Client: A glutamate on a helix of my target, a pyridoxamine 5'-phosphate oxidase from the Terrabacteria group, meets both chains of my antibody Fv.

Target: MINININLYTSEVINMKLTEEMKELVKTELAYIATADNEGNPNVGPKRTMRVLDDTHLIFCENTDGKHHANIKANGKISVTFIQREKNFGFRFDGIAKSYTDEEHMELAKEKAGVRPKAAAVIIEIKTIYTMASGPKAGKLYVEE

Starting design: VH: QVQLQESGPGLVKPSETLSLTCTVSGFSLSEYLLHWVRQAPGKGLEWLGVIFPGGKTTYNTPFTSRLTISVDTSKNQFSLKLSSVTAADTAVYYCARRHHTDEEHWGQGTLVTVSS VL: EIVLTQSPDFQSVTPKEKVTITCRASQSVEFNLHWYQQKPDQSPKLLIKHATELESGIPSRFSGSGSGTDFTLTINSLEAEDAATYYCQQDKSFPWTFGQGTKLEIK

Folding the sequences together gives this model.
């Protein structure tokens, strides 16, 4: 059995927690999300209400009940980016989204975003974080120092 | 890891205030919605209310004038006060946390008897 | 407030039989309906969330179906340990409400 210890280290769940720098970008930058249907057809667009829910989750208001929401309900796969364009710097968060229509989650989204969702509250569990920058770190997996 | 434990007096006299504490470990109180549920002996479950991370409370309609739910983060506790109790308030009282990701934890429950 | 009505109130069953419990909501809760198991002197235990999603650690003999106003909990092959009281619960709207419960006993 070759490299079983290496596989254990590489398969170890990275505790993907938002840093204060990441939380600041979520606060100041417009989120762009990407979703896909089960056939791989992509959809991309902004979500103005994206907020930090906790160190491992983001939350946003789903208002249009459109293609992103249909894709999220079908498979939950989502990617979210925040970019400081002037600095060529930001982060991409890959995760699993879940949609909620119960009053508890709708009120939680209102509390975080300042407006009540029109269709659903969507919560994203962050699985993987990538640095989005020019130079040697471009497209690399974020590794906590 | 996550644990919730109810505590308080098991006997309360009619017309007095029932006061219970839920002591928690393994999570931050300020990030979760915290619930109280009760069950009269031999009866079904009855939701009492919730407190949100920001301190907003929502109570079940019959209890809006008698119920207070509060949080003390310095003690890792949240509590229930139910004023003007009668024999109808005799029940097992549960504290519960439902995580926004649907993960759910309940305390073991504590019986409170309202009797002279 | 949303009223949940379970059927039956009580059922005495033989092991290995299929058991069906229904829950009817007074108005649509969409998929915001959950099923709990409660054994004597224990706190409620979540079995099924969002009408159809099996909670982690729950045996696959349990399943849930339905949406809107009509929901079913199914136990495909009853085990002796499944003797308990079962509740449906909605969280679509505050106040949260529970069904009146269905008690299952083993013959």
């Amino acid at each position: 059995m070759i490299n079983i210890n290496i596989n254990l280290y590489t398969s170890e769940v990275i505790n993907m927690k938002l840093t204060e720098e990441m939380k600041e970008l979520v606060k100041t930058e417009l989120a762009y999300i990407a979703t896909a249907d089960n056939e791989g057809n992509p959809n991309v667009g902004p979500k103005r209400t994206m907020r930090v829910l906790d160190d491992t989750h983001l939350i946003f208001c789903e208002n249009t009940d459109g293609k992103h929401h249909a894709n999220i309900k079908a498979n939950g796969k989502i990617s979210v980016t925040f970019i400081q364009r002037e600095k060529n710097f930001g982060f991409r968060f890959d995760g699993i989204a879940k949609s909620y229509t119960d009053e508890e989650h709708m009120e939680l989204a209102k509390e975080k975003a300042g407006v009540r969702p029109k269709a659903a509250a969507v919560i994203i569990e962050i699985k993987t974080i990538y640095t989005m920058a020019s130079g040697p770190k471009a497209g690399k997996l974020y590794v906590e120092e | 890891q996550v644990q919730l434990q109810e505590s308080g007096p098991g006997l309360v006299k009619p017309s007095e205030t029932l006061s219970l504490t839920c002591t928690v470990s393994g999570f931050s109180l300020s990030e979760y919605l915290l619930h109280w549920v009760r069950q009269a002996p031999g009866k079904g479950l009855e939701w009492l209310g919730v407190i949100f991370p920001g301190g907003k409370t929502t109570y079940n309609t019959p209890f809006t004038s008698r119920l207070t739910i509060s949080v003390d983060t310095s003690k890792n506790q949240f509590s229930l006060k139910l004023s003007s109790v009668t024999a109808a308030d005799t029940a097992v009282y549960y504290c519960a946390r439902r995580h926004h990701t649907d993960e759910e934890h309940w305390g073991q429950g504590t019986l409170v008897t309202v009797s002279s | 407030e949303i009223v949940l009505t379970q059927s039956p109130d009580f059922q005495s069953v033989t092991p290995k039989e299929k058991v069906t419990i229904t829950c009817r909501a007074s108005q649509s809760v969409e998929f915001n309906l959950h099923w709990y198991q409660q054994k004597p002197d224990q706190s409620p235990k979540l079995l099924i969330k969002h009408a159809t999603e099996l909670e982690s650690g729950i045996p696959s003999r349990f399943s849930g179906s339905g949406s809107g106003t009509d929901f079913t909990l199914t136990i495909n092959s009853l085990e002796a340990e499944d003797a308990a009281t079962y509740y449906c619960q909605q969280d679509k709207s505050f106040p949260w409400t529970f069904g009146q419960g269905t008690k299952l006993e083993i013959k």

Consultant: That is Glu104, on an acidic helix that also bears Glu103, Glu107 and Glu111. Antibody residues take H: for heavy or L: for light, numbered sequentially along each chain; target residues have no prefix. Every structure and outcome here is computed, with nothing measured in a lab. Each candidate is compared with the reference, the best design so far.

Client: What does H:L33F do?

Consultant: It is predicted to bind more tightly and becomes the reference. In CDR-H1, both leucine and phenylalanine rest against Glu104 and Leu108. The broader ring probably covers that patch better, although H:Asp102 loses its salt bridge to Lys98.

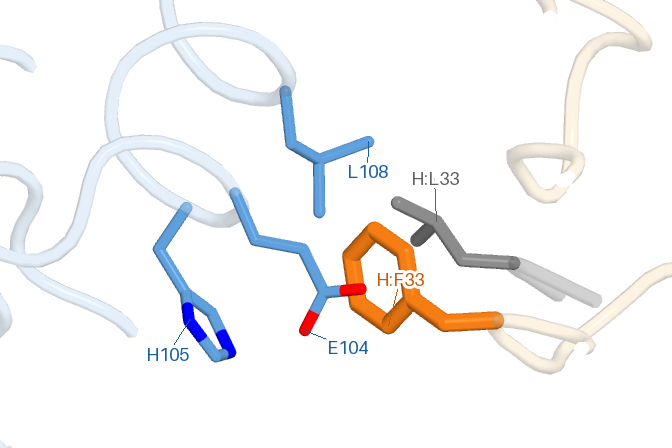
H:L33F beside Glu104, His105 and Leu108, with the old side chain gray, the new one orange and target residues blue. Only one of the repeated predictions is pictured each time, with dashes for its possible hydrogen bonds; only those that persist from model to model count as bonds in the text.

Client: And H:F33T + L:K92Y?

Consultant: That ranks lower. H:Thr33 hydrogen-bonds to Glu104 but no longer reaches Leu108. In CDR-L3, L:Tyr92 keeps the main-chain bond with Glu103 and drops lysine's bond to the Thr101 backbone. Either loss could be responsible.

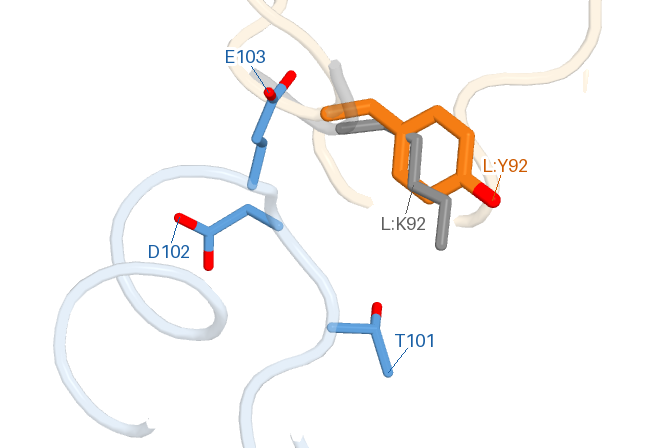
L:K92Y with Thr101, Asp102 and Glu103.

Client: What about H:H100T, in CDR-H3?

Consultant: Predicted affinity is about the same, so the reference stays. Histidine touches Leu53, His57, Tyr100 and Ile123; threonine instead meets Leu108 and makes a backbone hydrogen bond with His105. Meanwhile H:Asp102 gains a bond to Tyr100, so the gains may offset the losses.

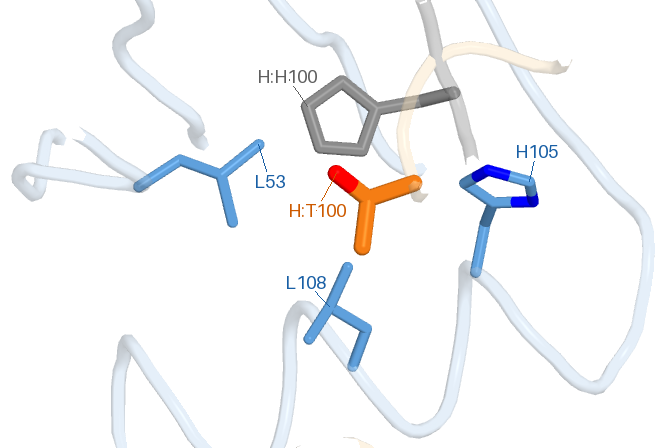
H:H100T near Leu53, His105 and Leu108, with the old binder laid onto the new pose.

Client: How does H:G54K + L:F94K fare?

Consultant: It is predicted to bind far more weakly. In CDR-H2, H:Lys54 forms a salt bridge with Glu111, which glycine only grazed. L:Lys94 pairs with Glu103, but gives up phenylalanine's packing against Glu103 and Glu104, and the backbone bonds from L:94 and L:92 to Glu103 disappear. Exposed charge pairs may be poor substitutes for that close fit, though neither change is seen alone.

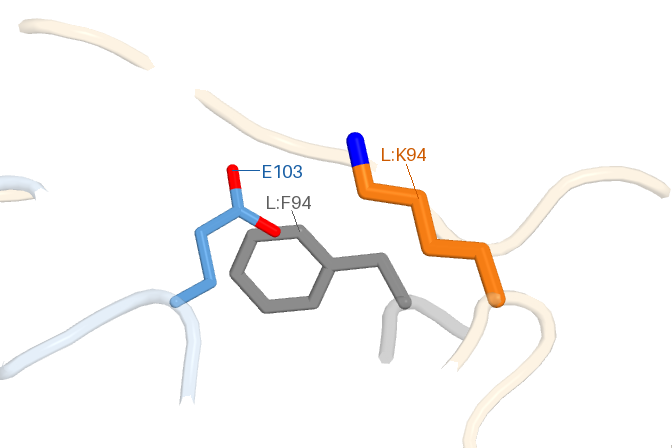
L:F94K beside Glu103, with the old binder laid onto the new pose.

Client: What happens with H:F52R + H:R98N?

Consultant: It ranks far lower. H:Phe52, in CDR-H2, lies against Glu104 and Glu107; arginine trades this for a salt bridge to Glu111. In CDR-H3, H:Asn98 hydrogen-bonds to Glu104, which the old arginine hardly reached. H:Phe33 also loses Leu108, and H:Lys56 its bridge to Glu107, suggesting that the pair loosens the hold on the helix.

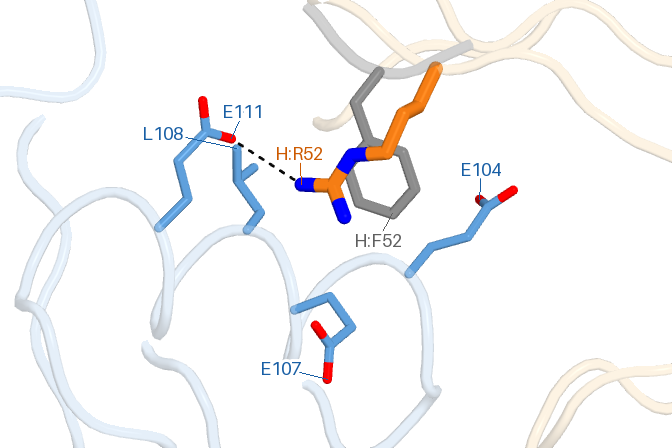
H:F52R with Glu104, Glu107, Leu108 and Glu111.

Client: And L:N32Y + L:F94L?

Consultant: Predicted affinity is higher, and both changes enter the reference. In CDR-L1, asparagine bonded to Thr101 and touched Asp102; L:Tyr32 lies against both and bonds to the Thr101 backbone. L:Leu94 preserves phenylalanine's contacts with Glu103 and Glu104. A ring tipped with a hydroxyl plausibly suits this polar target loop, but the credit belongs to the pair.

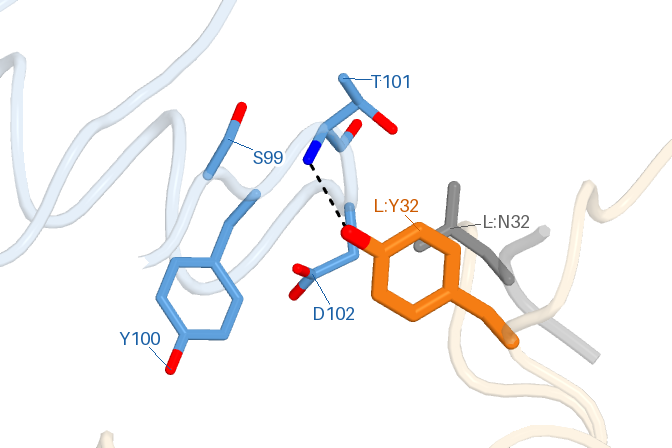
L:N32Y beside Ser99, Tyr100, Thr101 and Asp102.

Client: What comes of H:F33S + L:Y32L?

Consultant: Predicted affinity is much lower. H:Ser33 hydrogen-bonds to Glu104 but lacks the ring's packing there and on Leu108. L:Leu32 touches Tyr100 and Asp102, with no hydroxyl to offer Thr101. Removing both rings probably weakens the support from each chain.

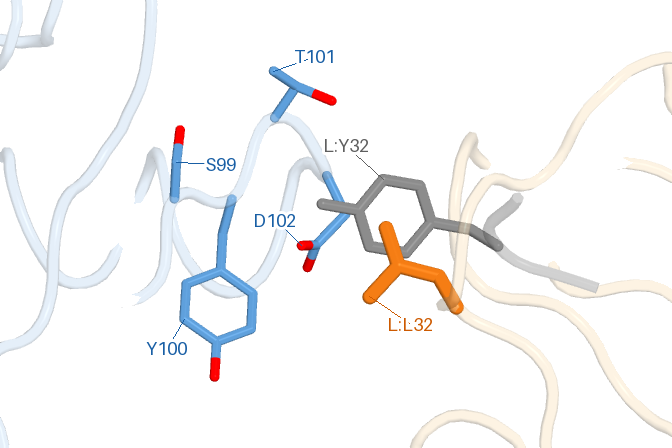
L:Y32L with the target stretch from Ser99 to Asp102.

Client: How about H:H99P?

Consultant: It ranks lower. This CDR-H3 histidine only brushes Asp54, and proline only brushes His105, so direct contacts explain little. Proline may constrain the loop unfavorably; elsewhere, L:Lys92 loses a hydrogen bond to Thr101.

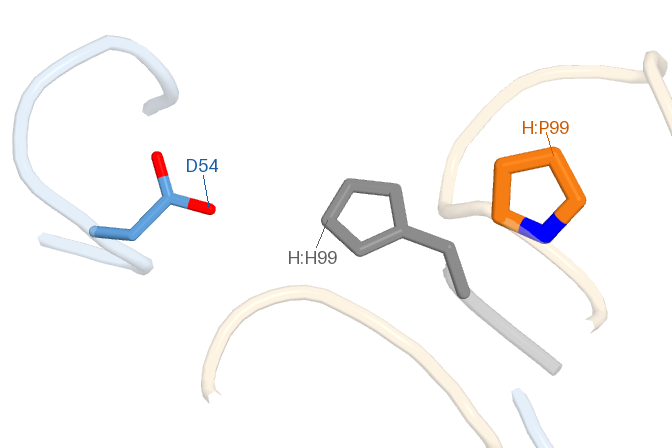
H:H99P near Asp54.

Client: And H:G54I + H:K56R, both in CDR-H2?

Consultant: That candidate is predicted to bind more weakly. H:Ile54 adds packing against Glu111 and Lys112, while H:Arg56 keeps lysine's salt bridge to Glu107 and also reaches Glu111. The added contacts do not explain the decline.

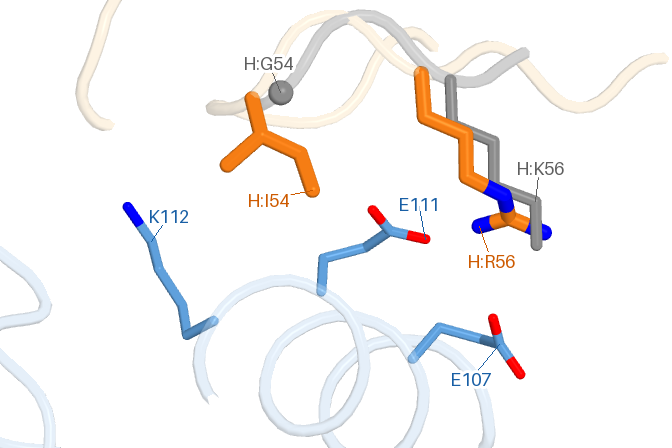
H:G54I + H:K56R with Glu107, Glu111 and Lys112.

Client: What does L:F31S + L:D91H give?

Consultant: It ranks higher and becomes the reference. Neither residue at L:31, in CDR-L1, has lasting contact with the target, and L:91, in CDR-L3, only skims Asp102 before and after. The effect may be indirect: H:Arg98 now settles against Glu104 in a salt bridge, while L:Leu94 leaves that glutamate. Removing a negative charge near an acidic surface could help too, but the changes cannot be separated.

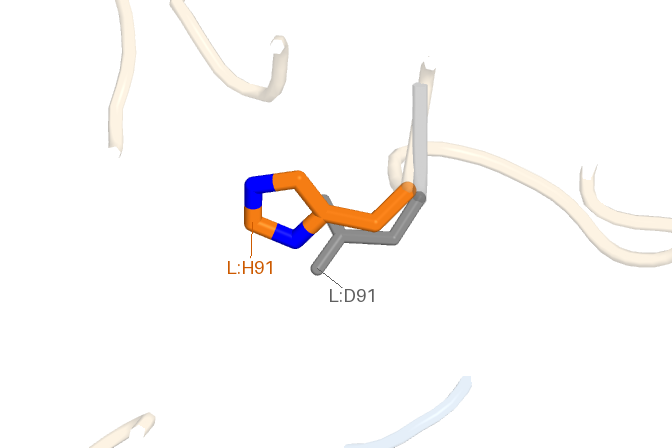
L:D91H, with no target residue close enough to be drawn.

Client: What about H:R98K + H:H100W?

Consultant: Predicted affinity is lower. H:Lys98 retains the salt bridge to Glu104 without arginine's packing. H:Trp100 keeps histidine's contacts with Leu53, His57 and Ile123 and adds Leu108, but loses the hydrogen bond to Asp54. This candidate alone cannot show which matters.

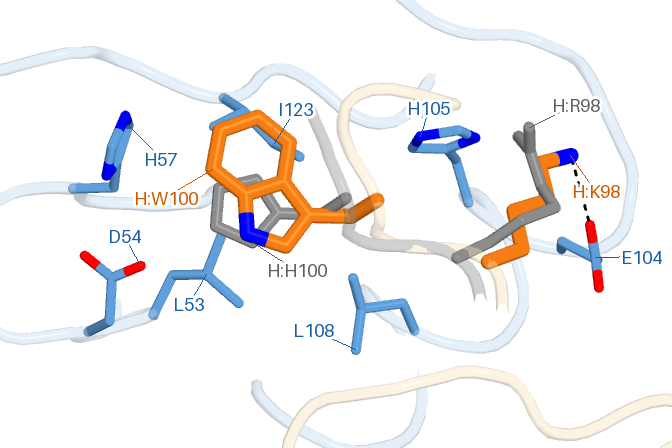
H:R98K + H:H100W among Leu53, Asp54, His57, Glu104, His105, Leu108 and Ile123.

Client: How does H:F33R + L:Y32H do?

Consultant: It is predicted to bind much more weakly. H:Arg33 gains a salt bridge to Glu104 and a hydrogen bond to His105, but abandons Leu108, and H:Arg98 no longer lies against Glu104. L:His32 bonds to Thr101 without tyrosine's packing or backbone bond there. The new polar contacts apparently fail to repay the lost packing.

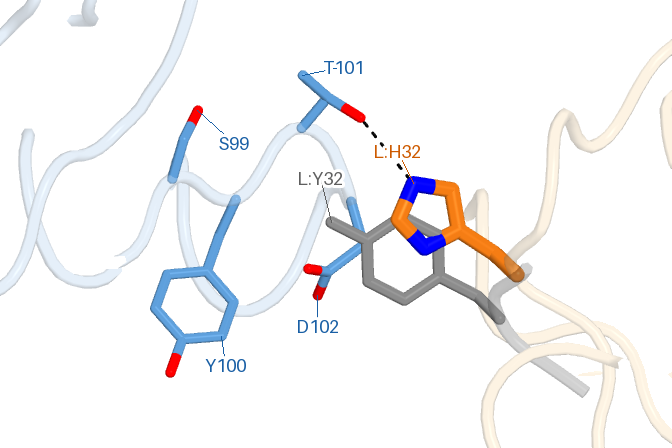
L:Y32H beside Ser99, Tyr100, Thr101 and Asp102.

Client: And H:H100W by itself?

Consultant: It ranks about level with the reference, which keeps histidine. Tryptophan again exchanges the Asp54 bond for contact with Leu108, evidently an even trade. That points to H:R98K as the liability in the earlier pair, perhaps because arginine's flat guanidinium group fits Glu104 better than lysine's amine.

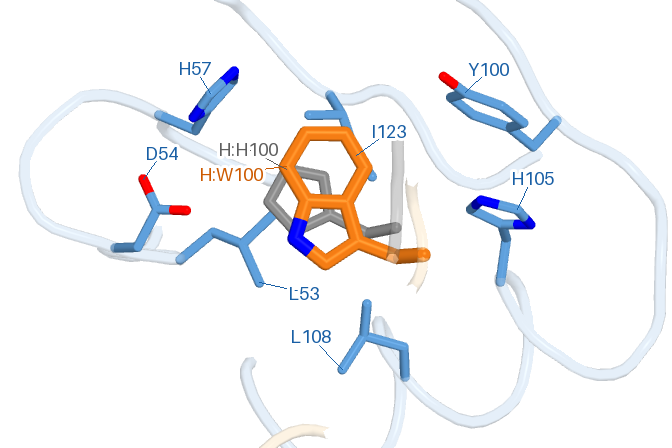
H:H100W among Leu53, Asp54, His57, Tyr100, His105, Leu108 and Ile123.

Client: What does H:D102M do?

Consultant: It ranks lower. Methionine removes a CDR-H3 negative charge close to Glu104 and nestles against Tyr100 and His105, which sounds favorable. However, H:Arg98 loses its packing against Glu104, so the aspartate may help position that arginine.

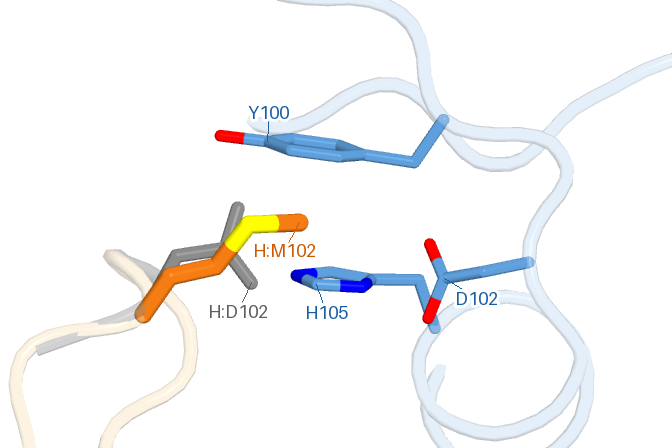
H:D102M with the target's Tyr100, Asp102 and His105.

Client: Which design is best overall?

Consultant: The one carrying H:L33F + L:F31S + L:N32Y + L:D91H + L:F94L. It ranks far higher than the start, and its interface is predicted with confidence.

Its sequence: VH: QVQLQESGPGLVKPSETLSLTCTVSGFSLSEYFLHWVRQAPGKGLEWLGVIFPGGKTTYNTPFTSRLTISVDTSKNQFSLKLSSVTAADTAVYYCARRHHTDEEHWGQGTLVTVSS VL: EIVLTQSPDFQSVTPKEKVTITCRASQSVESYLHWYQQKPDQSPKLLIKHATELESGIPSRFSGSGSGTDFTLTINSLEAEDAATYYCQQHKSLPWTFGQGTKLEIK

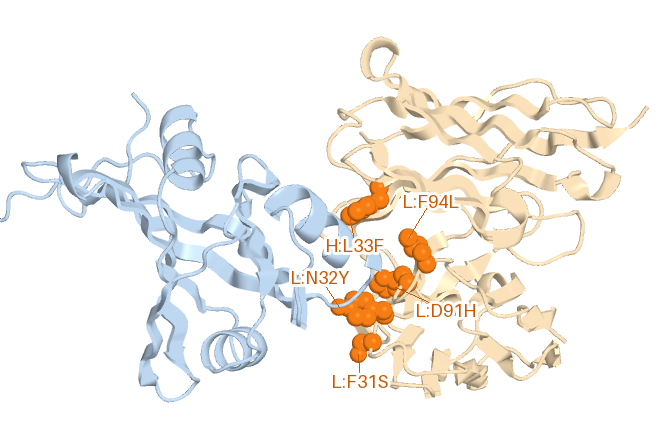
The whole final complex, with the target pale blue, the binder pale orange and side chains that differ from the start as orange spheres.

Client: So what does this target want from a binder?

Consultant: The predictions favor close packing along the acidic helix, with charges in particular places. That means an aromatic ring at H:33 over Glu104 and Leu108, and probably another at H:52 against Glu104 and Glu107. H:Arg98 and H:His35 give Glu104 its polar partners, and H:Lys56 pairs with Glu107.

On the light chain, they favor tyrosine at L:32 against Thr101 and Asp102, lysine at L:92 bonding to Thr101 and the Glu103 backbone, and a hydrophobic side chain at L:94 beside Glu103. L:Ser31 and L:His91 are favored as a pair. H:100 is tolerant, with histidine, threonine and tryptophan faring similarly.

They argue against proline at H:99, methionine at H:102, and trading packed rings for small polar or basic side chains. Candidates that enlarge H:Gly54 also rank lower, though always with another change present. Even on this acidic site, a new salt bridge does not ensure higher predicted affinity.